# Fitting a helical minibinder to a phage integrase domain

The binder covers a stretch of the target that runs from a group of strands, across a loop, to a helical face bearing both nonpolar and charged side chains. The target is an N-terminal phage integrase SAM-like domain-containing protein from Streptomycetaceae, and the binder has 72 residues in two helices. All structures and binding effects here are computed estimates that experiments would have to confirm.

Target: MVKKRNPNGSGTVTKRKDGRYQAAVYVPQPDGTRARKYVYGSTWLECDEKRQELVRRDRQNIPTPTRSAKLSEWLPYWLEHFIKPNRKRTTLDKYEMHIRLHLLPVLGSKTLEGVGTADVRRLIATVTKKVSVASAKESHLVLRTALSAAVR

Starting binder: SEERIEELQALMRGLVEIRNAAQRFLDRAAEDGDYSDEAFDRAKQIADDANAEWVKLMGLKIEEFERLFAAQ

Here is the predicted structure of the unmutated complex.
Amino acid sequence: MVKKRNPNGSGTVTKRKDGRYQAAVYVPQPDGTRARKYVYGSTWLECDEKRQELVRRDRQNIPTPTRSAKLSEWLPYWLEHFIKPNRKRTTLDKYEMHIRLHLLPVLGSKTLEGVGTADVRRLIATVTKKVSVASAKESHLVLRTALSAAVR
Amino acid sequence: SEERIEELQALMRGLVEIRNAAQRFLDRAAEDGDYSDEAFDRAKQIADDANAEWVKLMGLKIEEFERLFAAQ
């Protein structure tokens, strides 16, 4: 019989029937939720030490987003964690502008898996009419770049 | 092709449902403690496998977008 666990969110160490100790470590996600990772140890103390160490290290790791994340959640997360620390300020400003003015109004309510052909066509058509073909191509490139980051 | 993208989207929606169902079991188990180790490990494997497949299919969808919109 498996020992009872504390309520979701606590990360409590419990003992499994197979003799291993188990704990959950919570990893932040773009939608503000936390995904669980599990750690194991042969003793309570070993497991708790692994849990604590993984919590310390996890602040430095940026996880792949959840599979139901909306573009309104993913795109700002991508800017903050992938673009801001790694790219020139001018690139960040350009991507931010396309996201705010062009991508989010058309696509923000869509999930990553829900972006389809009609959505991309609507984006291209809307930006072409509103600004230019060149701007539409740039917005489309920003979208493709952000989606590709979601699968890395 | 557009049909391929639609197929990929439908498969990914199904994987999201599978992953969500497995995750609901894991969350209840974490709160209640009323489960076997085998059931917990299987649910975790189901969720992990669904996530991995979703990532693979999303990559394929991005490739199909490249083909469709680059050719036009």

Edits always refer to the binder. Each trial is made on, and compared with, the working design, meaning the best one so far.

## The helical face and the strands

What happens when Q9E and D41E are made together?

The variant ranks worse and is dropped. Binder Q9 loses its hydrogen bonds to the backbone of target E113 and G114, and E41 does not keep the salt bridges D41 makes with target R16 and R20. The binder also moves, obscuring each edit's share.

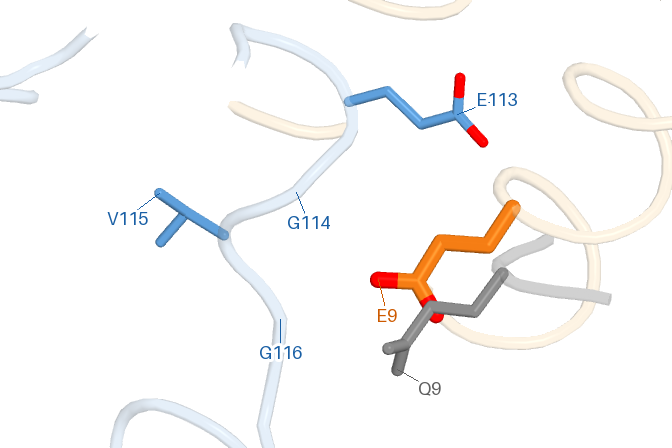
Q9E near target E113 and G114, with the old side chain gray, the new one orange and target residues blue. Here and below, any dashes link polar atoms that lie close in one sampled model; the description keeps to bonds found in a majority of the models.

How does the binder fare with Q9E, K61W and F69E?

Predicted binding is greatly reduced, and the binder cannot be placed reliably. Tryptophan may not reproduce K61's hydrogen bonds to the target backbone at L112, E113 and V115. Glutamate also seems a poor substitute for the F69 ring against target V120 and I124.

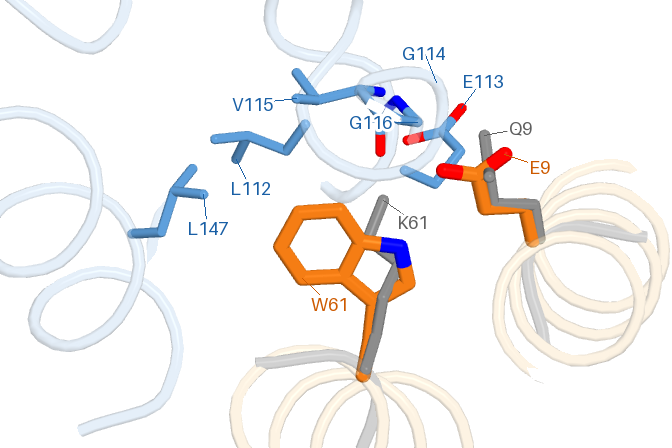
K61W and Q9E, laid onto the earlier pose, near target L112 to G116.

What do M12I and N51Q do?

They bring a predicted gain and enter the working design. Binder I12 touches target E113 as methionine does. Where N51 only grazes target R67, the longer Q51 hydrogen-bonds to the backbone of target P65. That added reach may help, though neither edit is tested alone.

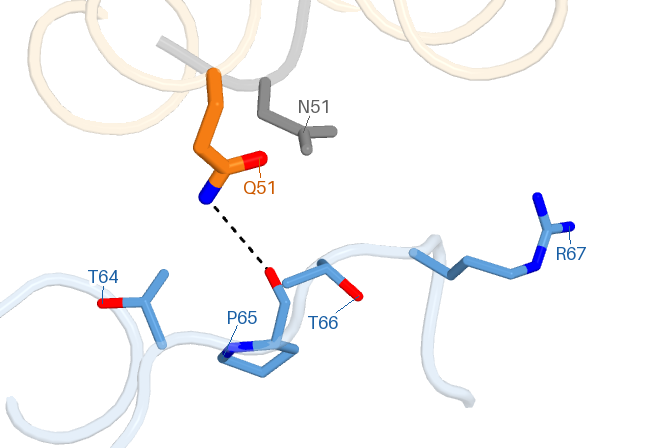
N51Q beside target P65 and R67.

What follows from A30M, F40K and K44S?

Predicted affinity rises, and all three are carried forward. Binder M30 rests against target Y38, which alanine hardly reaches. K40 and S44 trade their predecessors' packing against Y38 for contact with target Y40, and S44 hydrogen-bonds to the Y38 backbone. Binder D48 gains a salt bridge to target K37. Together these apparently outweigh a lost bridge from binder D27 to target R36 and the like charges of K40 and target R16.

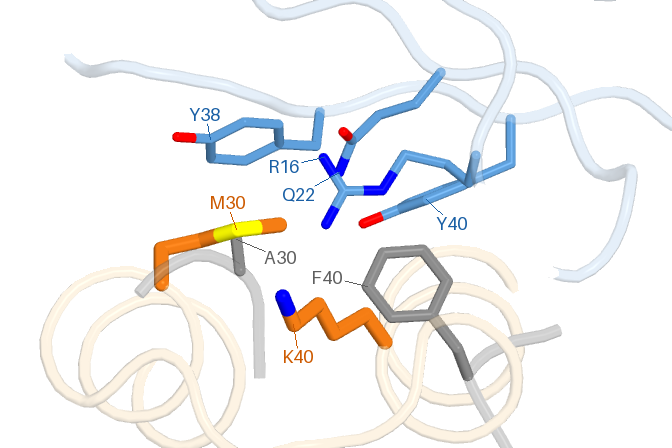
F40K and A30M near target R16, Y38 and Y40.

## Along both binder helices

What is the effect of F65W, E66D and F69N?

It is a large predicted loss. Binder W65 keeps target V120 but trades G116 and T117 for V115 and L147, while D66 retains the salt bridge to target R144. N69 hydrogen-bonds to target H140 but gives up the ring's contacts with V120, R121 and I124, plausibly a costly exchange.

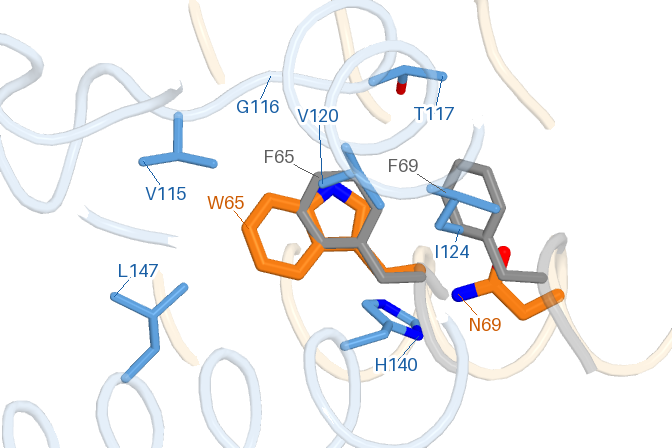
F65W and F69N near target V120, I124, H140 and L147.

Where do E2N, W54H and I62Y leave the design?

It ranks far worse and sits differently. N2 loses E2's links to target T117 and R121. The smaller H54 keeps target V151 but loses L112 and E113, and Y62 leaves target L147 and V151 for P30. Thinner coverage of the nonpolar surface may be responsible.

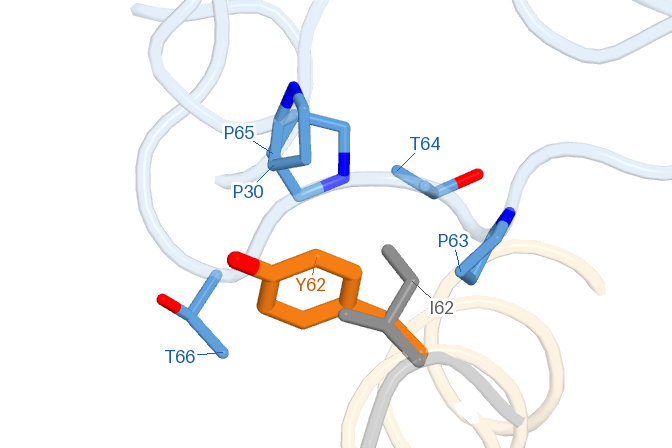
I62Y near target P30, with the old binder laid onto the new pose.

How do Q51I and F65Y compare with the working design?

They are predicted to be very harmful, leaving no dependable model of the complex. Binder position 51 loses its amide beside target P65, and position 65 gains a hydroxyl that may fit poorly against target G116, T117 and V120.

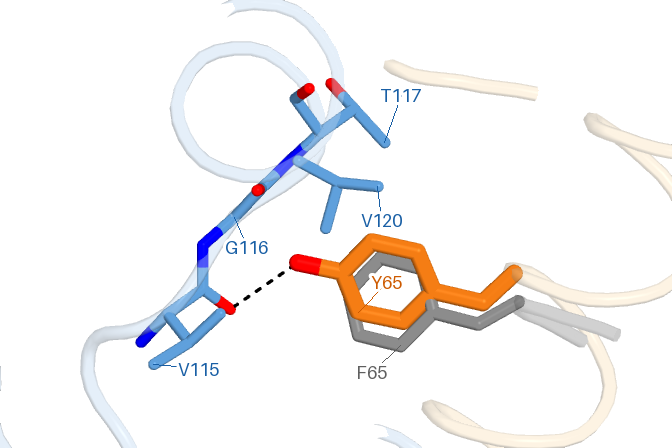
F65Y near target G116, T117 and V120.

What comes of I12F, K40N and E66F?

Predicted affinity falls sharply, and the binder's placement is uncertain. Phenylalanine cannot form E66's salt bridge with target R144. Extra bulk beside target E113 and a shorter side chain at target Y40 could also contribute.

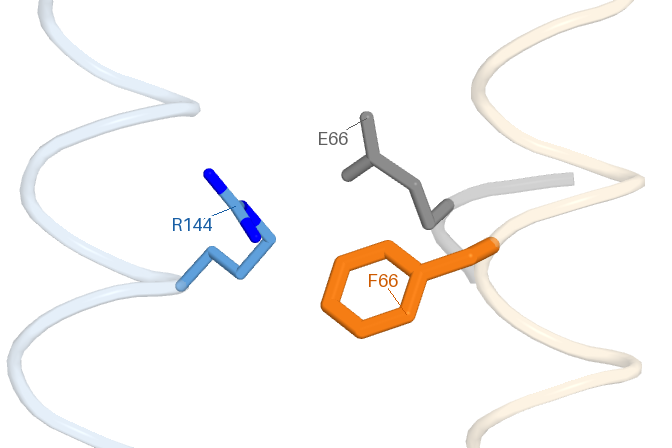
E66F, laid onto the earlier pose, near target R144.

What about the two leucine edits, R19L and F65L?

Predicted binding is much reduced. The binder relocates, taking position 19 from target R67 to V120 and H140. L65 only brushes target L112 and E113, leaving the site F65 fills, and several strand contacts vanish.

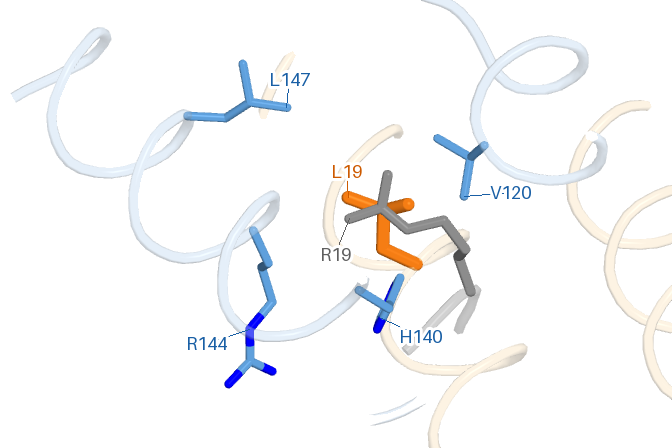
R19L near target V120 and H140, with the old binder laid onto the new pose.

## Charged positions and the central loop

How does the design respond to Q9P, D41Y and E66K?

A large predicted loss follows, with no trustworthy pose. Proline can disrupt the binder's first helix, Y41 cannot form a salt bridge with target R20, and K66 would bring positive charge to target R144. Any of these could matter.

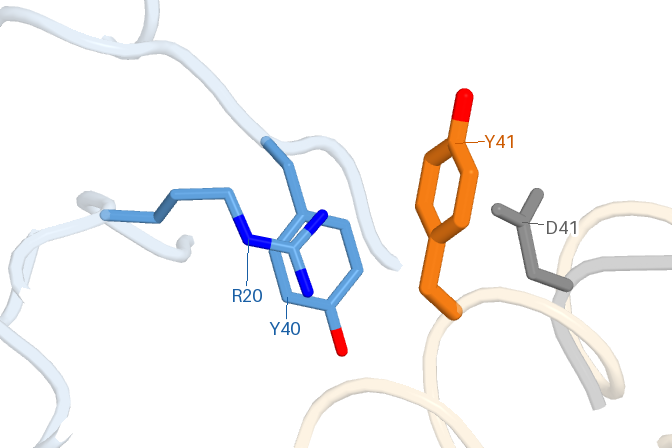
D41Y near target R20 and Y40.

What changes with E2L, R19Q and Q23K?

The design ranks far worse. Binder L2 still touches target T117 but loses E2's hydrogen bond there and its salt bridge to target R121. Q19 trades target R67 for a hydrogen bond to the T66 backbone, while K23 loosens Q23's contact with T66. The binder's S44 and D48 also lose their polar links to the strands.

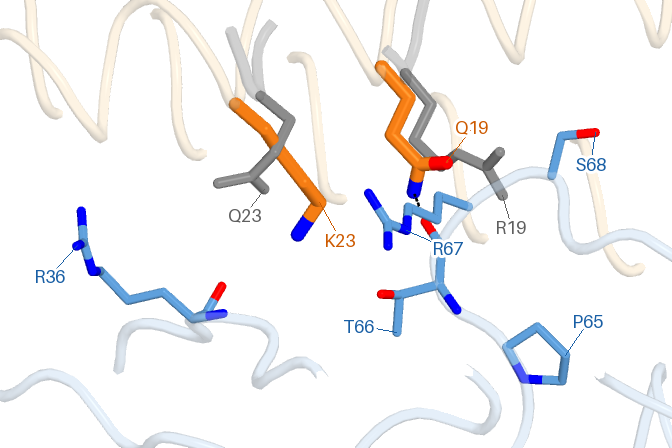
R19Q and Q23K near target R36, T66 and R67.

What results from E2R, R19E and M30I?

The set is predicted to be strongly harmful, and no reliable pose emerges. Reversing the charge at binder position 2 could repel target R121. The design also reverses a charge beside target R67 and swaps flexible methionine for a branched residue at target Y38, so the cause is unresolved.

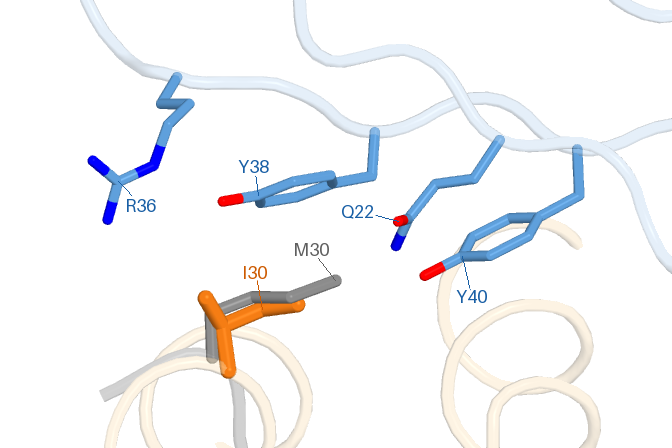
M30I, laid onto the earlier pose, near target Y38.

## The second binder helix

What is the outcome of D41A, L68F and F69Y?

Predicted binding is essentially unchanged, and the working design stays. Binder A41 still touches target R20 and Y40, suggesting that D41's salt bridge is dispensable here. F68 loses L68's contact with target T117. Y69 keeps a ring against target V120, I124 and H140 and adds a hydrogen bond to the T117 backbone.

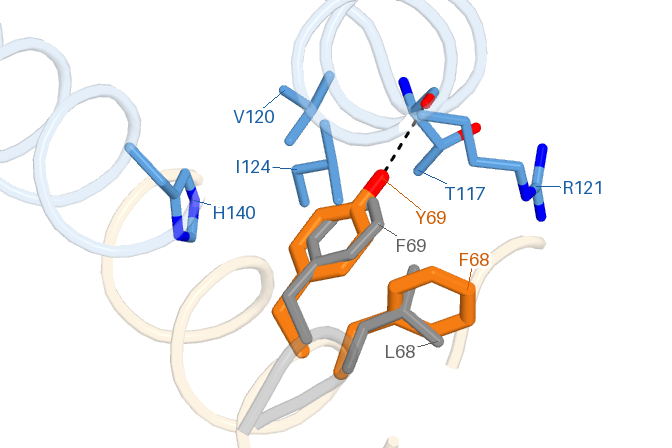
F69Y and L68F near target T117, V120, I124 and H140.

What happens with D41N and M58E?

Predicted affinity falls steeply, and the complex cannot be modelled with confidence. Binder M58 lies against target E113 and V151, so glutamate would put charge beside both an acid and a nonpolar group. It is the likelier culprit, since the previous variant tolerates an uncharged residue at position 41.

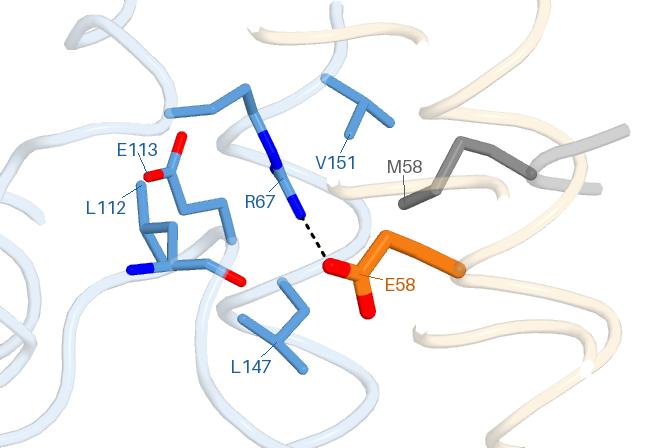
M58E near target E113 and V151.

How do V55D and K61W fare?

They produce a large predicted loss without a credible pose. Aspartate replaces the binder's nonpolar contact with target V151 with a charge, and tryptophan again replaces a lysine that hydrogen-bonds to the target backbone. Either could be costly.

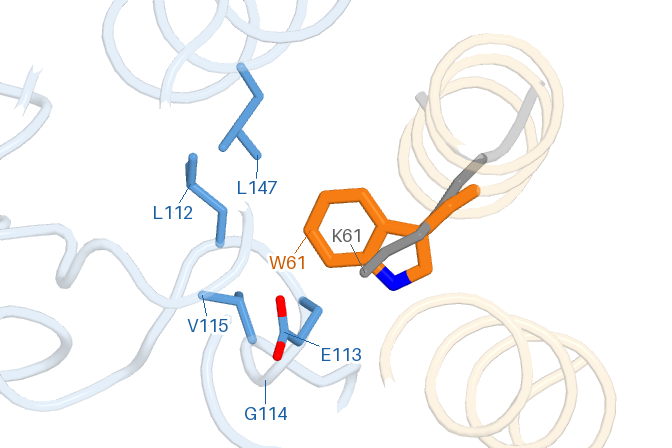
K61W near target E113 and V115.

## The strands and the first binder helix

What do the aromatic edits D37Y and K40W do?

The variant ranks far worse. Binder position 37 leaves target R16 and D18 for K50, losing its salt bridge. W40 lies against target Y38 instead of Y40, and binder D41 and S44 also lose Y40, suggesting a disturbed fit along the strands.

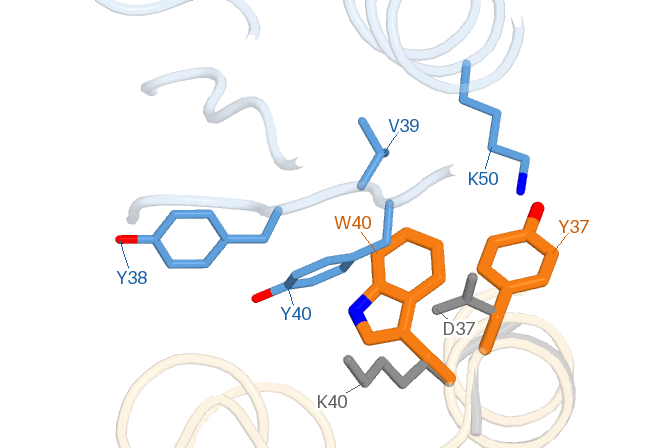
D37Y and K40W near target Y38, Y40 and K50, with the old binder laid onto the new pose.

And when D37Y is paired with Q9S?

This pair is predicted to be about harmless, and is not adopted. Binder S9 makes no lasting contact, but Q9 is already marginal in the working design. Y37 lies against target R16, D18 and R20, losing a salt bridge but also a likely repulsion from D18. This points to K40W, alone or combined with D37Y, as the previous trial's problem.

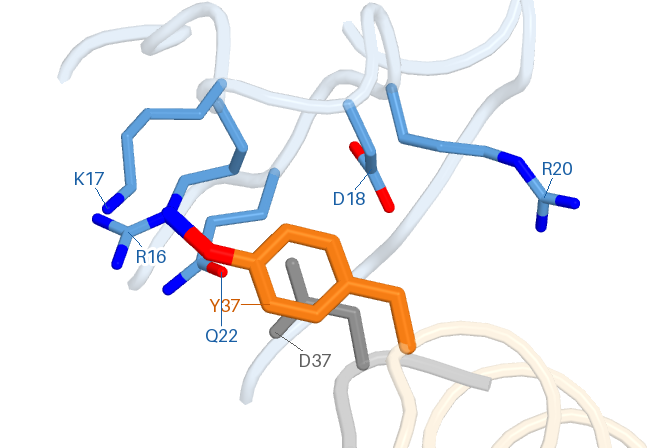
D37Y near target R16, D18 and R20.

What is the effect of V16P and N20H?

Predicted binding is reduced. Binder P16 keeps contact with target E113 and adds S68, but may strain the helix. H20 touches target R67 in place of N20's hydrogen bond to S68, and binder S44 loses its bond to the target's Y38 backbone.

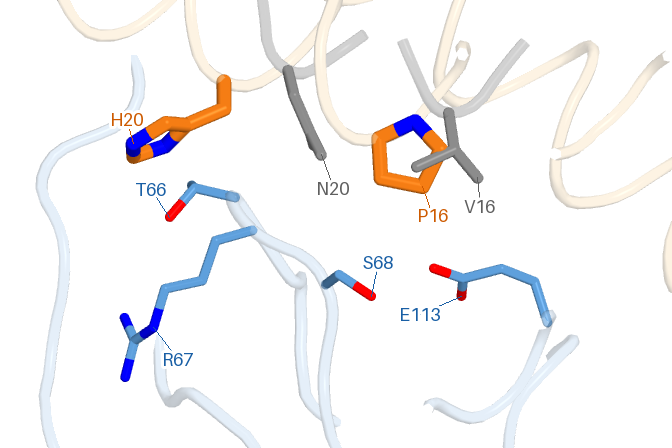
N20H and V16P near target R67, S68 and E113.

## What this target wants

The best design overall comes from the fourth trial. It carries M12I, A30M, F40K, K44S and N51Q, and ranks far better than the start, with a confidently predicted interface.

Final binder: SEERIEELQALIRGLVEIRNAAQRFLDRAMEDGDYSDEAKDRASQIADDAQAEWVKLMGLKIEEFERLFAAQ

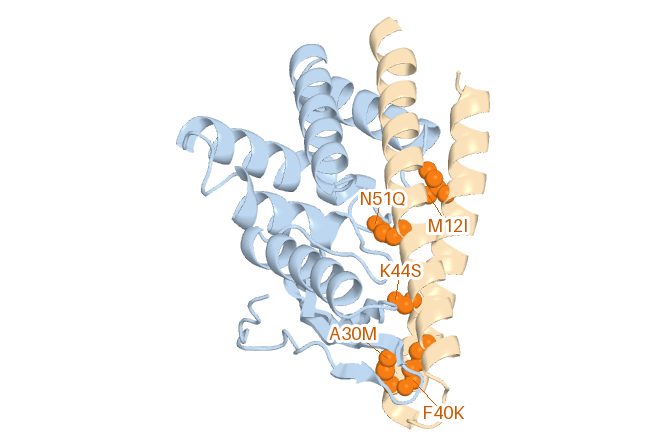
The final complex, with the target pale blue, the binder pale orange and side chains that differ from the start as orange spheres.

On the helical face, the predictions favor nonpolar binder residues: W54, V55, M58 and I62 around target V151, phenylalanine at 65, and phenylalanine or tyrosine at 69 against target V120 and I124. Around this core they favor acids at binder positions 2 and 66, facing target R121 and R144, and lysine at 61 for backbone hydrogen bonds.

At the strands and loop, they favor binder M30 against target Y38, K40 and a small polar S44 beside target Y40, and Q51 reaching target P65. Binder positions 9, 37, 41 and 68 tolerate some substitutions.

The predictions argue against charges in the nonpolar core, positive residues at binder positions 2 and 66, tryptophan at 40 or 61, and proline in the first helix. Because every trial combines edits, these preferences for individual positions remain inferences.